Scientist: The target is a bacterial protein listed as phosphoglycerate kinase, possibly a single domain of it: MPSGLSFGSFGTVINERKDILMGLDMYAFTTAEAVEADVDFTPKTATELAYWRKHPNLHGWMEQLYRAKGGEAECFNCVNVALTAEDIDRLEADIRADALPFTEGFFFGESDGSEVEDDLTFITNARAALADGKTVFYSSWW

The starting design is a 65-residue minibinder: QRKYSEEEIARKLSQFQAELKNGLKRMLIYLSENKELSEEEKRQELKEFLEYMEEQRVVFWEMVQ

A model of the two together, with the target as the first chain:
């Protein structure tokens, strides 16, 4: 046992770090820049609107949107998809109906329903940003 | 009968490798910015993280068989 610390204490720190470092980080952003593409654009400036970690069913919903808008990245990772007011309406309906698509990844964790409050907060804030003339978009890093 | 097609395995492998690469990057950033751990403690943390990554490669391979 190192330096008088119990094995349990050291092992616990390592387990928490692995969980923090591996897996799906998810973001919604706003930008005031004119964005004319639906996918794969790269604005120079963006403000974080929302953050999720390991909410794979939301990520899967966003990937379906990305593909429907013509996104062709092999992995839906580090690429952007814009959300219109119509997209936000549909997302809210799917959140409230518990209809986000079941989605898996090796380190993506599970969506378990605890995310709904954060999801609906995002919906509210996204609508406000769109009403203010800003673009809302989703991005991930995993 | 295979559980996954070759194309499905390739997609899962590509995603898994990207996740591991990013996890290692995050670990290295964490260690470079950490001011509380000694250099010896940082080396031990990195060693254990690399061992964990190897364990996950075994788990991945077993999952796709």
């Amino acid at each position: 046992m190192p330096s008088g610390l119990s094995f349990g204490s050291f092992g616990t720190v390592i387990n928490e770090r692995k969980d923090i470092l591996m897996g799906l980080d998810m973001y919604a952003f706003t930008t005031a820049e004119a964005v004319e593409a639906d996918v794969d654009f790269t604005p120079k400036t963006a403000t974080e609107l929302a953050y999720w970690r390991k909410h794979p069913n939301l990520h899967g919903w966003m990937e379906q949107l990305y593909r429907a808008k013509g996104g062709e990245a092999e992995c839906f990772n580090c690429v952007n998809v814009a959300l219109t007011a119509e997209d936000i309406d549909r997302l809210e309906a799917d959140i409230r109906a518990d209809a986000l698509p079941f989605t898996e990844g090796f380190f993506f964790g599970e969506s378990d329903g605890s995310e709904v409050e954060d999801d609906l907060t995002f919906i509210t804030n996204a609508r406000a940003a769109l009403a203010d003339g800003k673009t809302v978009f989703y991005s991930s890093w995993w | 009968q295979r559980k996954y097609s070759e194309e499905e395995i390739a997609r899962k492998l590509s995603q898994f490798q990207a996740e591991l690469k990013n996890g290692l990057k995050r670990m290295l950033i964490y260690l470079s910015e950490n001011k509380e751990l000694s250099e010896e403690e940082k080396r031990q943390e990195l060693k254990e993280f690399l061992e964990y990554m190897e364990e996950q490669r075994v788990v991945f391979w077993e999952m796709v068989q």

What does the site look like?

Colleague: The target offers a helical stretch carrying I14, R17, K18 and L21, followed by M22 and G23, and an aromatic surface formed by F106, F107, F108, W141 and W142. The binder lays two helices across them. All the structures and effects on binding described here come from computation, and none from measurement. Each variant is compared with the parent sequence, meaning the best design so far.

Scientist: Take F16N, E19F and F60Y. On the binder's first helix, F16 rests against target F106 and F107, while E19 hydrogen-bonds to the F107 backbone and touches F108 and W142. Binder F60, on the second helix, meets target F106.

Colleague: Predicted affinity is much lower, and no reliable bound arrangement emerges. Losing both an aromatic contact and a backbone hydrogen bond could be responsible, though the three effects can't be separated.

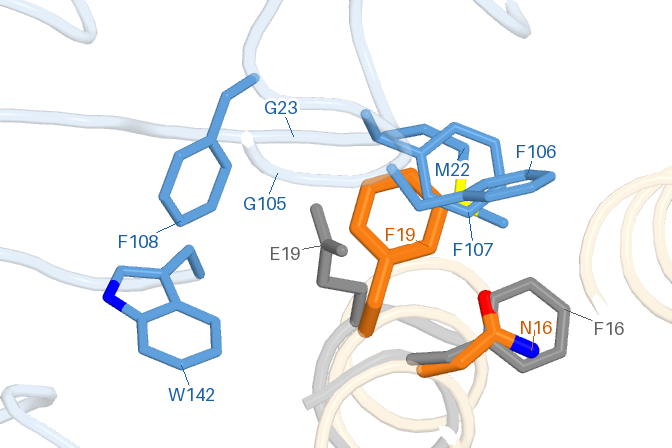
E19F and F16N laid onto the parent's pose, with old side chains gray, new ones orange and target residues, including F106, F107 and W142, blue. Each close-up shows one of several predicted models, with close polar atoms joined by dashes; the text follows the consensus of the predictions, so the two can differ.

Scientist: What about E19M, E48L and F49Y? E19 holds that backbone bond; on the second helix, E48 touches target F10, and F49 lies against target K18, L21 and M22.

Colleague: That is a large predicted loss, with the binder's position left uncertain. Methionine lacks glutamate's carboxylate, a good hydrogen-bond acceptor, which may be part of the reason.

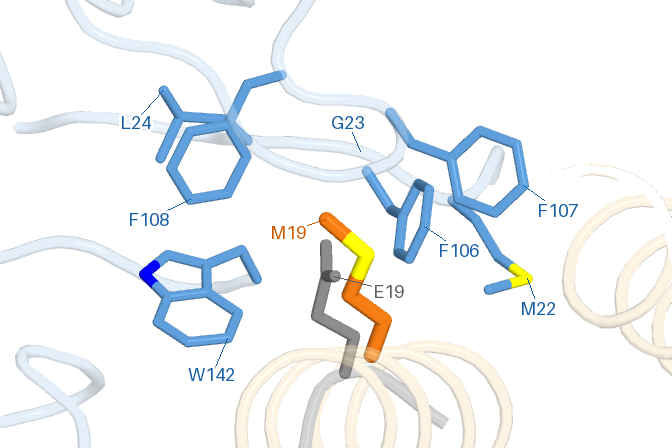
E19M beside target F106, F107, F108 and W142.

Scientist: And E19Y with E45L? Besides changing the partner of target F107, this replaces binder E45, which touches target I14 and forms a salt bridge with R17.

Colleague: The pair is predicted to be very damaging. There is no dependable pose to inspect, but neither new side chain is charged, so the backbone bond and salt bridge are plausibly both gone.

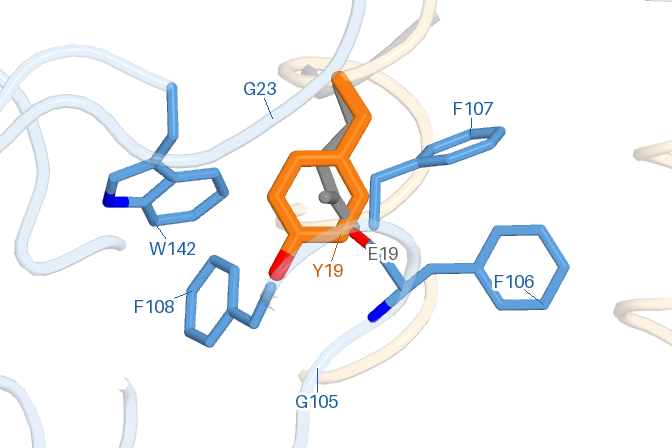
E19Y among target G105, F106, F107, F108 and W142.

Scientist: How do F49V and Y52W fare? Both old rings sit against target K18 and M22, with F49 also reaching L21.

Colleague: Predicted affinity is higher, and this becomes the parent sequence. V49 touches target I14, while W52 keeps K18 and M22 and adds F107. Binder E19 also gains contact with target G105 and F106, although binder N22 loses W141. The larger indole may bridge the two parts of the site, with valine leaving it room, but neither substitution appears alone.

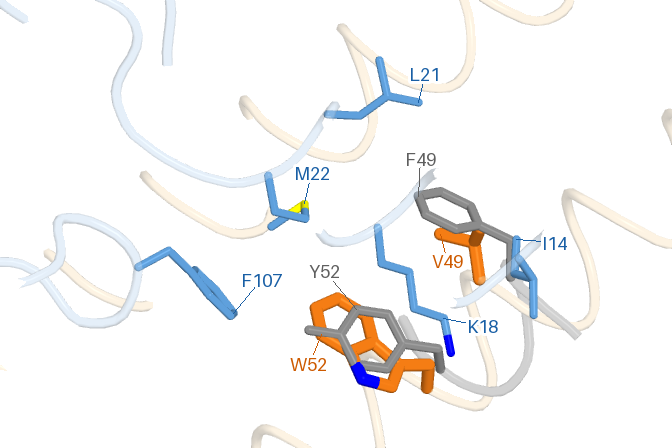
Y52W and F49V with target I14, K18, L21, M22 and F107.

Scientist: Suppose V49F and W52Y reverse that pair, which touches target I14, K18, M22 and F107, and S14K is added. Binder S14 has no steady partner.

Colleague: The combination is predicted to be tolerated, with no real change, so the parent sequence stays. K14 forms a salt bridge with target E74 and touches C75. F49 meets target L21 and M22, and Y52 only K18. The new charge pair might offset weaker packing at 52.

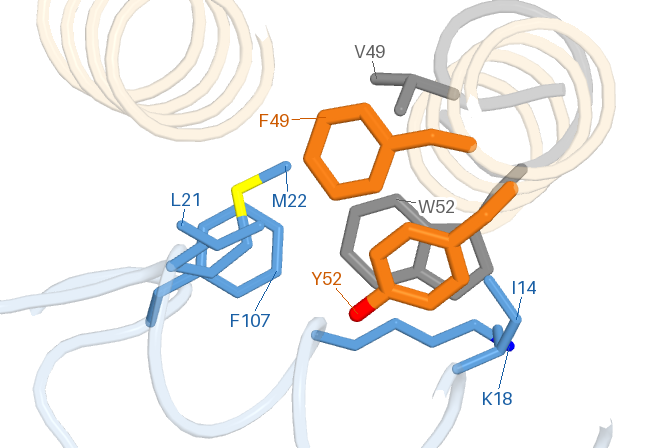
W52Y and V49F near target I14, K18, L21, M22 and F107.

Scientist: Next, K12M and W52F. K12, on the first helix, pairs with target E104, and W52 spans target K18, M22 and F107.

Colleague: Here predicted affinity is far lower. M12 finds no lasting contact, F52 only grazes target K18 and M22, and binder V59 loses target F106. The missing salt bridge and the looser packing could each contribute.

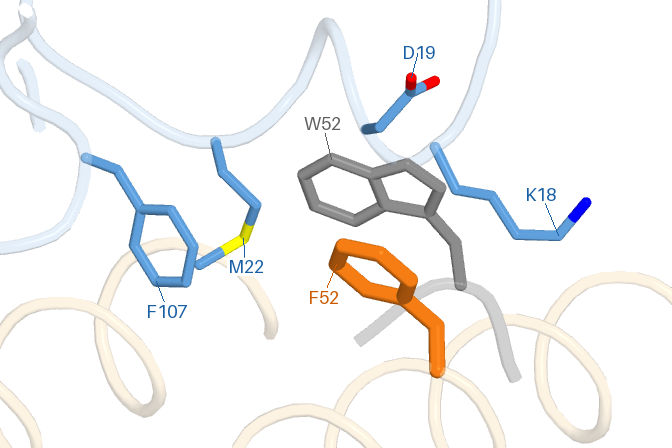
W52F alongside target K18, D19, M22 and F107.

Scientist: What happens with R26K and E54D? R26, on the first helix, hydrogen-bonds to the backbone of target I20, L21, G23 and W141 and pairs with D25, but sits near the positive R53. Binder E54 makes no steady contact.

Colleague: There is a predicted gain, and both are carried forward. K26 keeps the backbone bonds to target L21, G23 and W141 and adds contact with W142, while the D25 pairing and the close approach to R53 are absent in this model. Its compact ammonium group may fit among those backbone carbonyls better than arginine's broad tip. D54 still has no partner, so lysine is the likelier cause, but it isn't isolated.

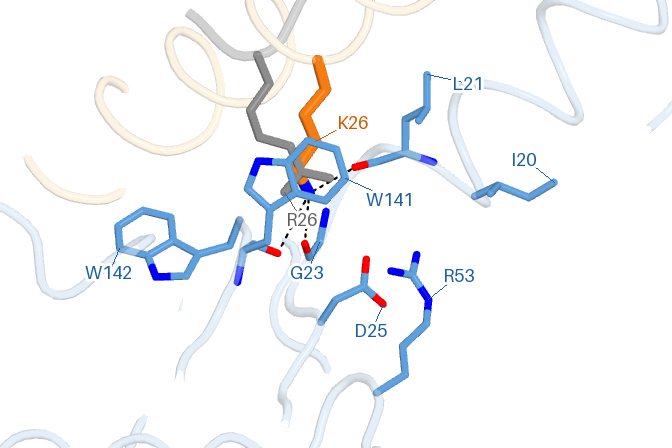
R26K amid target L21, G23, D25, R53, W141 and W142.

Scientist: Consider K12H, K26L and E45R. K12 pairs with target E104, K26 makes those backbone bonds, and E45 now touches target F10 and I14.

Colleague: They are predicted to be severely damaging, and the binder can't be placed with confidence. Leucine's side chain cannot donate hydrogen bonds, which is one likely problem, alongside the altered charges at 12 and 45.

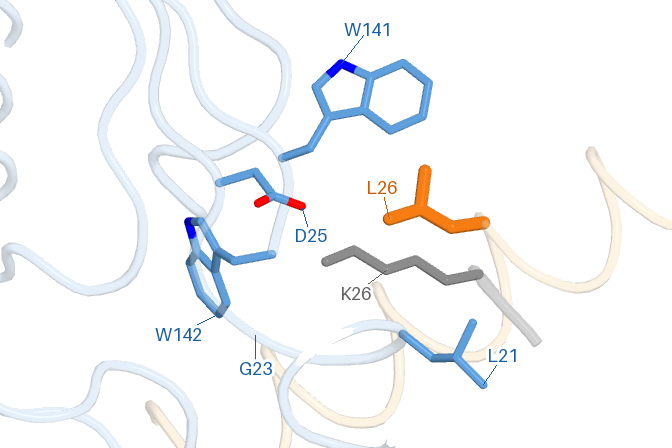
K26L with target L21, G23, D25, W141 and W142.

Scientist: What of E19Y, M27I and E36D? E19 now bonds to the backbone of both target F106 and F107. M27, on the first helix, touches target R17 and L21, and E36, in the binder's loop, has no regular contact.

Colleague: Predicted affinity falls steeply, with no trustworthy pose. E19Y has now fared poorly in two different combinations, suggesting that a bulky ring can't stand in for the carboxylate against this target loop.

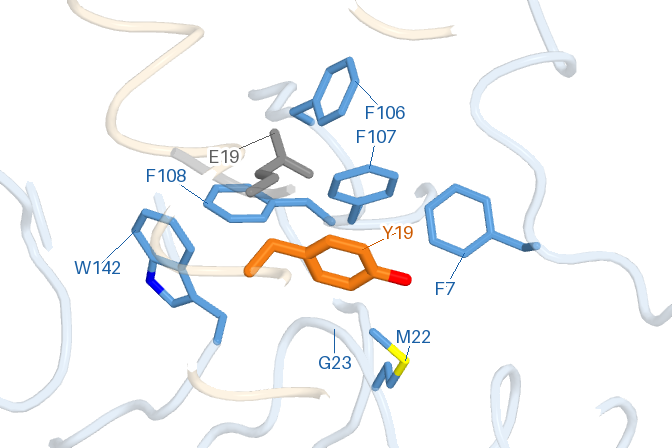
E19Y near target M22, F106, F107, F108 and W142.

Scientist: Then A18H with W52Y? A18, on the first helix, touches target W142, and W52 still covers target K18, M22 and F107.

Colleague: The predicted loss is large. H18 adds hydrogen bonds to target N77 and the W142 backbone, but Y52 trades target F107 for D19. Binder K26 also loses its bond to target L21 and sits near R53. The new bonds apparently don't make up for the disturbance elsewhere.

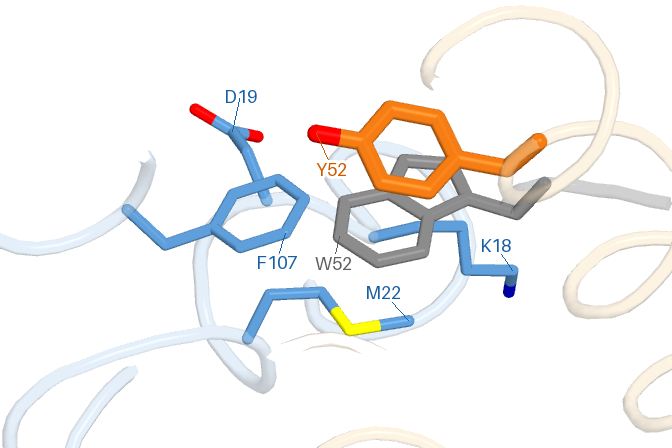
W52Y beside target K18, D19, M22 and F107.

Scientist: How about N22H and E41G? Binder N22 lies against target W142 and bonds to its backbone, while E41, on the second helix, just brushes target F10.

Colleague: Predicted affinity is about the same, and neither is kept. H22 retains the W142 contacts and adds target C75 and a hydrogen bond to N77; G41 has no steady partner. Meanwhile binder K26 loses its bonds to target G23 and W141, so the changes may cancel.

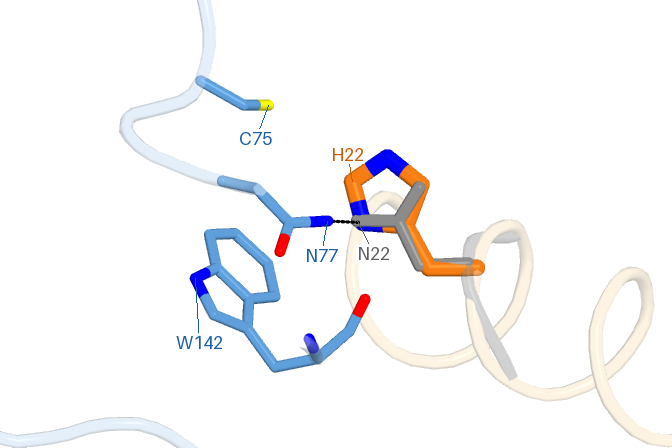
N22H with target C75, N77 and W142.

Scientist: Now V49F, W52Y and M53Q. V49 touches target I14, W52 meets target K18, M22 and F107, and binder M53 scarcely reaches M22.

Colleague: This set is predicted to be advantageous and becomes the parent sequence. F49 and Y52 both lie against target K18 and M22, while Q53 remains marginal. The contacts don't explain the gain, especially as binder K26 is now near target R53. The same two reversions with S14K made no difference earlier, so their value seems to depend on the surrounding sequence.

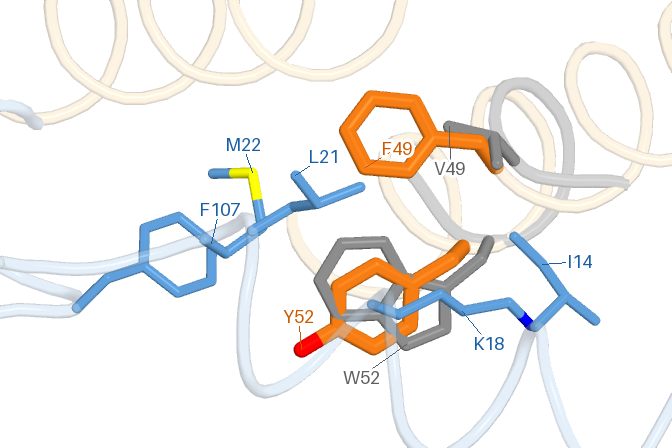
W52Y and V49F against target I14, K18, L21, M22 and F107.

Scientist: What do K12G, F16I and L20Y do? K12 pairs with target E104, F16 contacts target F106 and F107, and binder L20 also touches F107.

Colleague: They bring a heavy predicted loss and no convincing bound structure. Reshaping two side chains that meet target F107 may spoil the fit, while glycine removes a charge and tends to weaken helices.

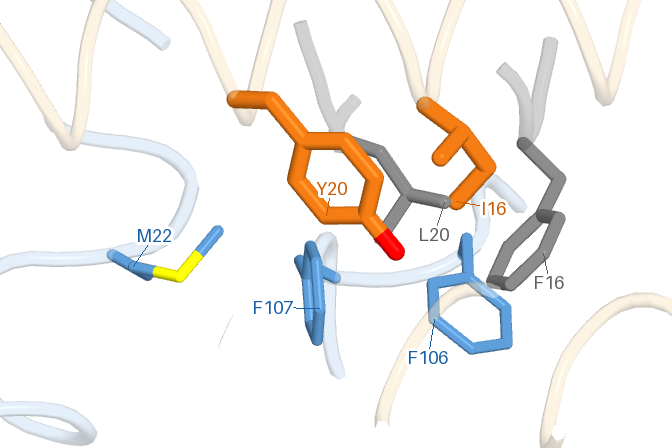
F16I and L20Y near target M22, F106 and F107.

Scientist: And M27F, E41Y and F49M? At present M27 touches target L21, E41 target F10, and F49 target K18 and M22.

Colleague: These are predicted to be tolerated without a gain, so the parent sequence stands. F27 and M49 keep the same partners, and Y41 skims target F10 and G11. Binder E45 gains a salt bridge with target K18, while binder N22 and K26 each lose backbone bonding. Positions 27 and 49 seem able to accept other sizeable hydrophobic residues.

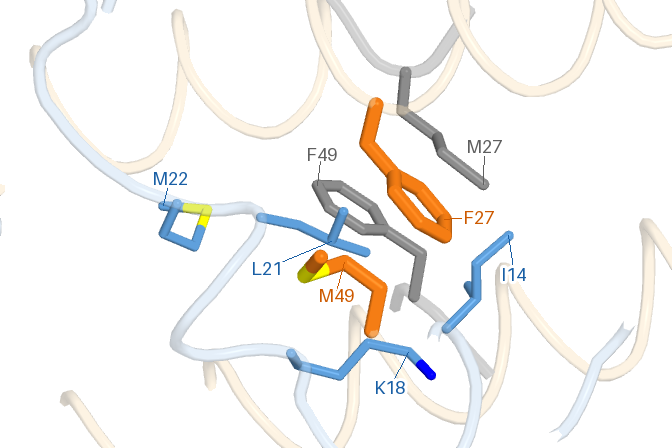
F49M and M27F with target I14, K18, L21 and M22.

Scientist: Take E19D, M27Q and Q53G. E19 bonds to the backbone of target F106 and F107, M27 touches target L21, and Q53 grazes target M22.

Colleague: Predicted affinity is much lower, and the pose is unresolved. Aspartate keeps the charge but may be too short to reach the backbone. A polar residue at 27 and glycine within a helix could also cost something.

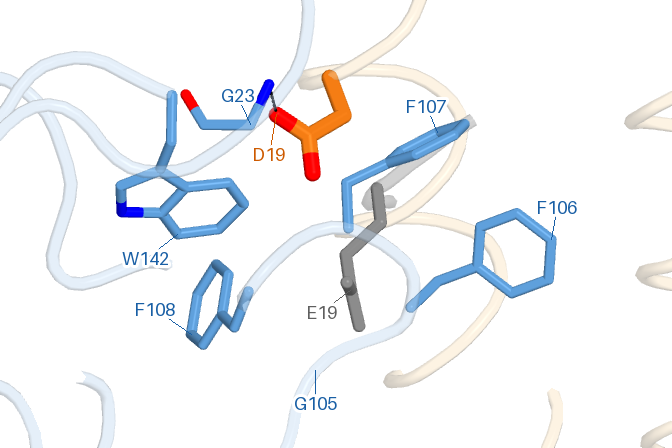
E19D beside target G105, F106, F107, F108 and W142.

Scientist: What about E45Q and Q56W, both on the second helix? E45 touches target I14, and Q56 lies against target F106 and F107.

Colleague: Together they are predicted to be strongly damaging. Q45 has no stable contact, W56 keeps only target F107, and binder K12 loses its salt bridge with target E104. Tryptophan may be too bulky here, even beside aromatic partners.

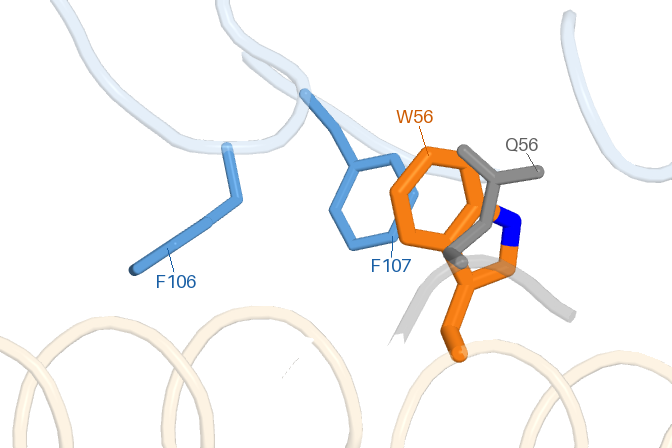
Q56W next to target F106 and F107.

Scientist: How do M27L and M63E compare? M27 meets target L21, and M63, near the end of the second helix, meets target F106.

Colleague: They give a large predicted loss. L27 keeps target L21, but E63 leaves F106, and the bridge from binder K12 to target E104 disappears. A charge replacing a hydrophobic contact is the more likely culprit, though that isn't tested separately.

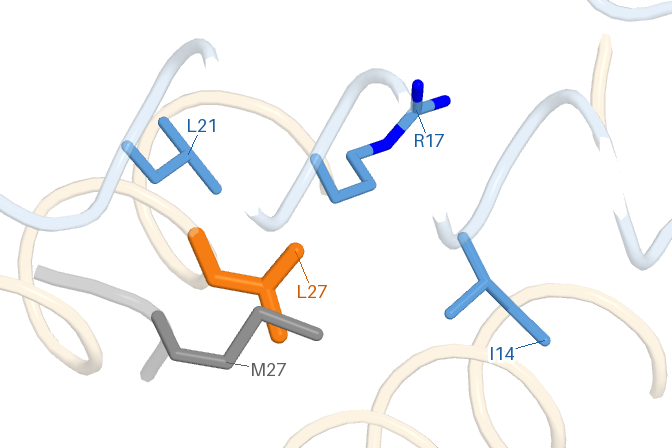
M27L with target I14, R17 and L21.

Scientist: And K12Y, M27F and F49A? The old residues contact target E104, L21, and K18 with M22, respectively.

Colleague: Predicted affinity drops sharply. The binder shifts, with Y12 against target F106, F27 against K18 and L21, and A49 against K18 alone. Since M27F was tolerated in another combination, the lost salt bridge and the much smaller residue at 49 are the stronger suspects.

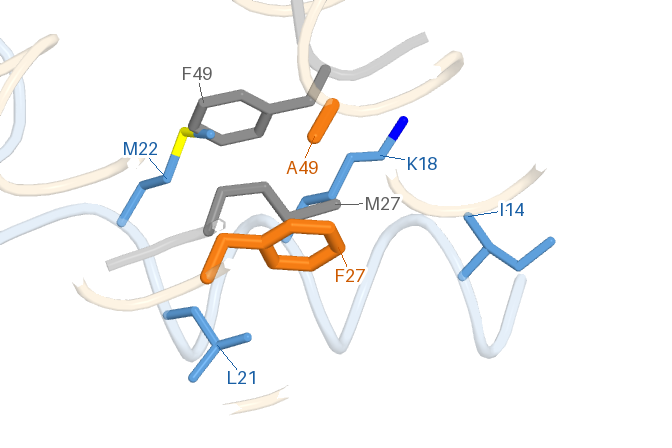
F49A and M27F near target I14, K18, L21 and M22.

Scientist: Which design ranks highest overall?

Colleague: The one that differs from the start by R26K, M53Q and E54D, with far higher predicted affinity and a confidently modelled interface: QRKYSEEEIARKLSQFQAELKNGLKKMLIYLSENKELSEEEKRQELKEFLEYQDEQRVVFWEMVQ

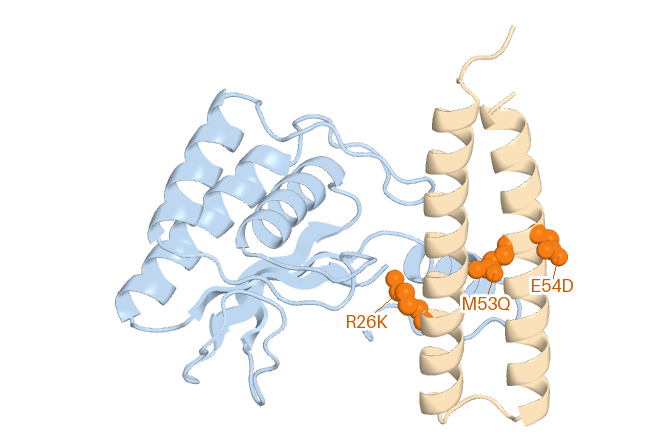
The whole final complex, with the target pale blue, the binder pale orange and side chains that differ from the start shown as orange spheres.

Scientist: So what does this target want from a binder?

Colleague: The predictions favor polar anchors along the first helix. Binder E19 bonds to the backbone of target F106 and F107, K26 to the backbone of target L21, G23 and W141, and K12 pairs with target E104. In the final model K26 also pairs with target D25, despite R53 nearby. Every variant replacing E19 or K12 shows a large predicted loss, though always alongside other substitutions.

Around those anchors, they favor close, mostly hydrophobic packing. Binder F16, L20, Q56, V59, F60 and M63 cover target F106 and F107, and binder A18 and N22 meet W142. Target L21 suits a hydrophobic residue at 27, while target K18 and M22 suit tyrosine or tryptophan at 52, chosen together with a hydrophobic neighbor at 49.

They disfavor combinations that remove the anchors, put a charge at 63, add bulk at 20 or 56, or shrink 49 to alanine. Extra hydrogen bonds near target N77 bring no predicted benefit in variants where binder K26 loses some of its own.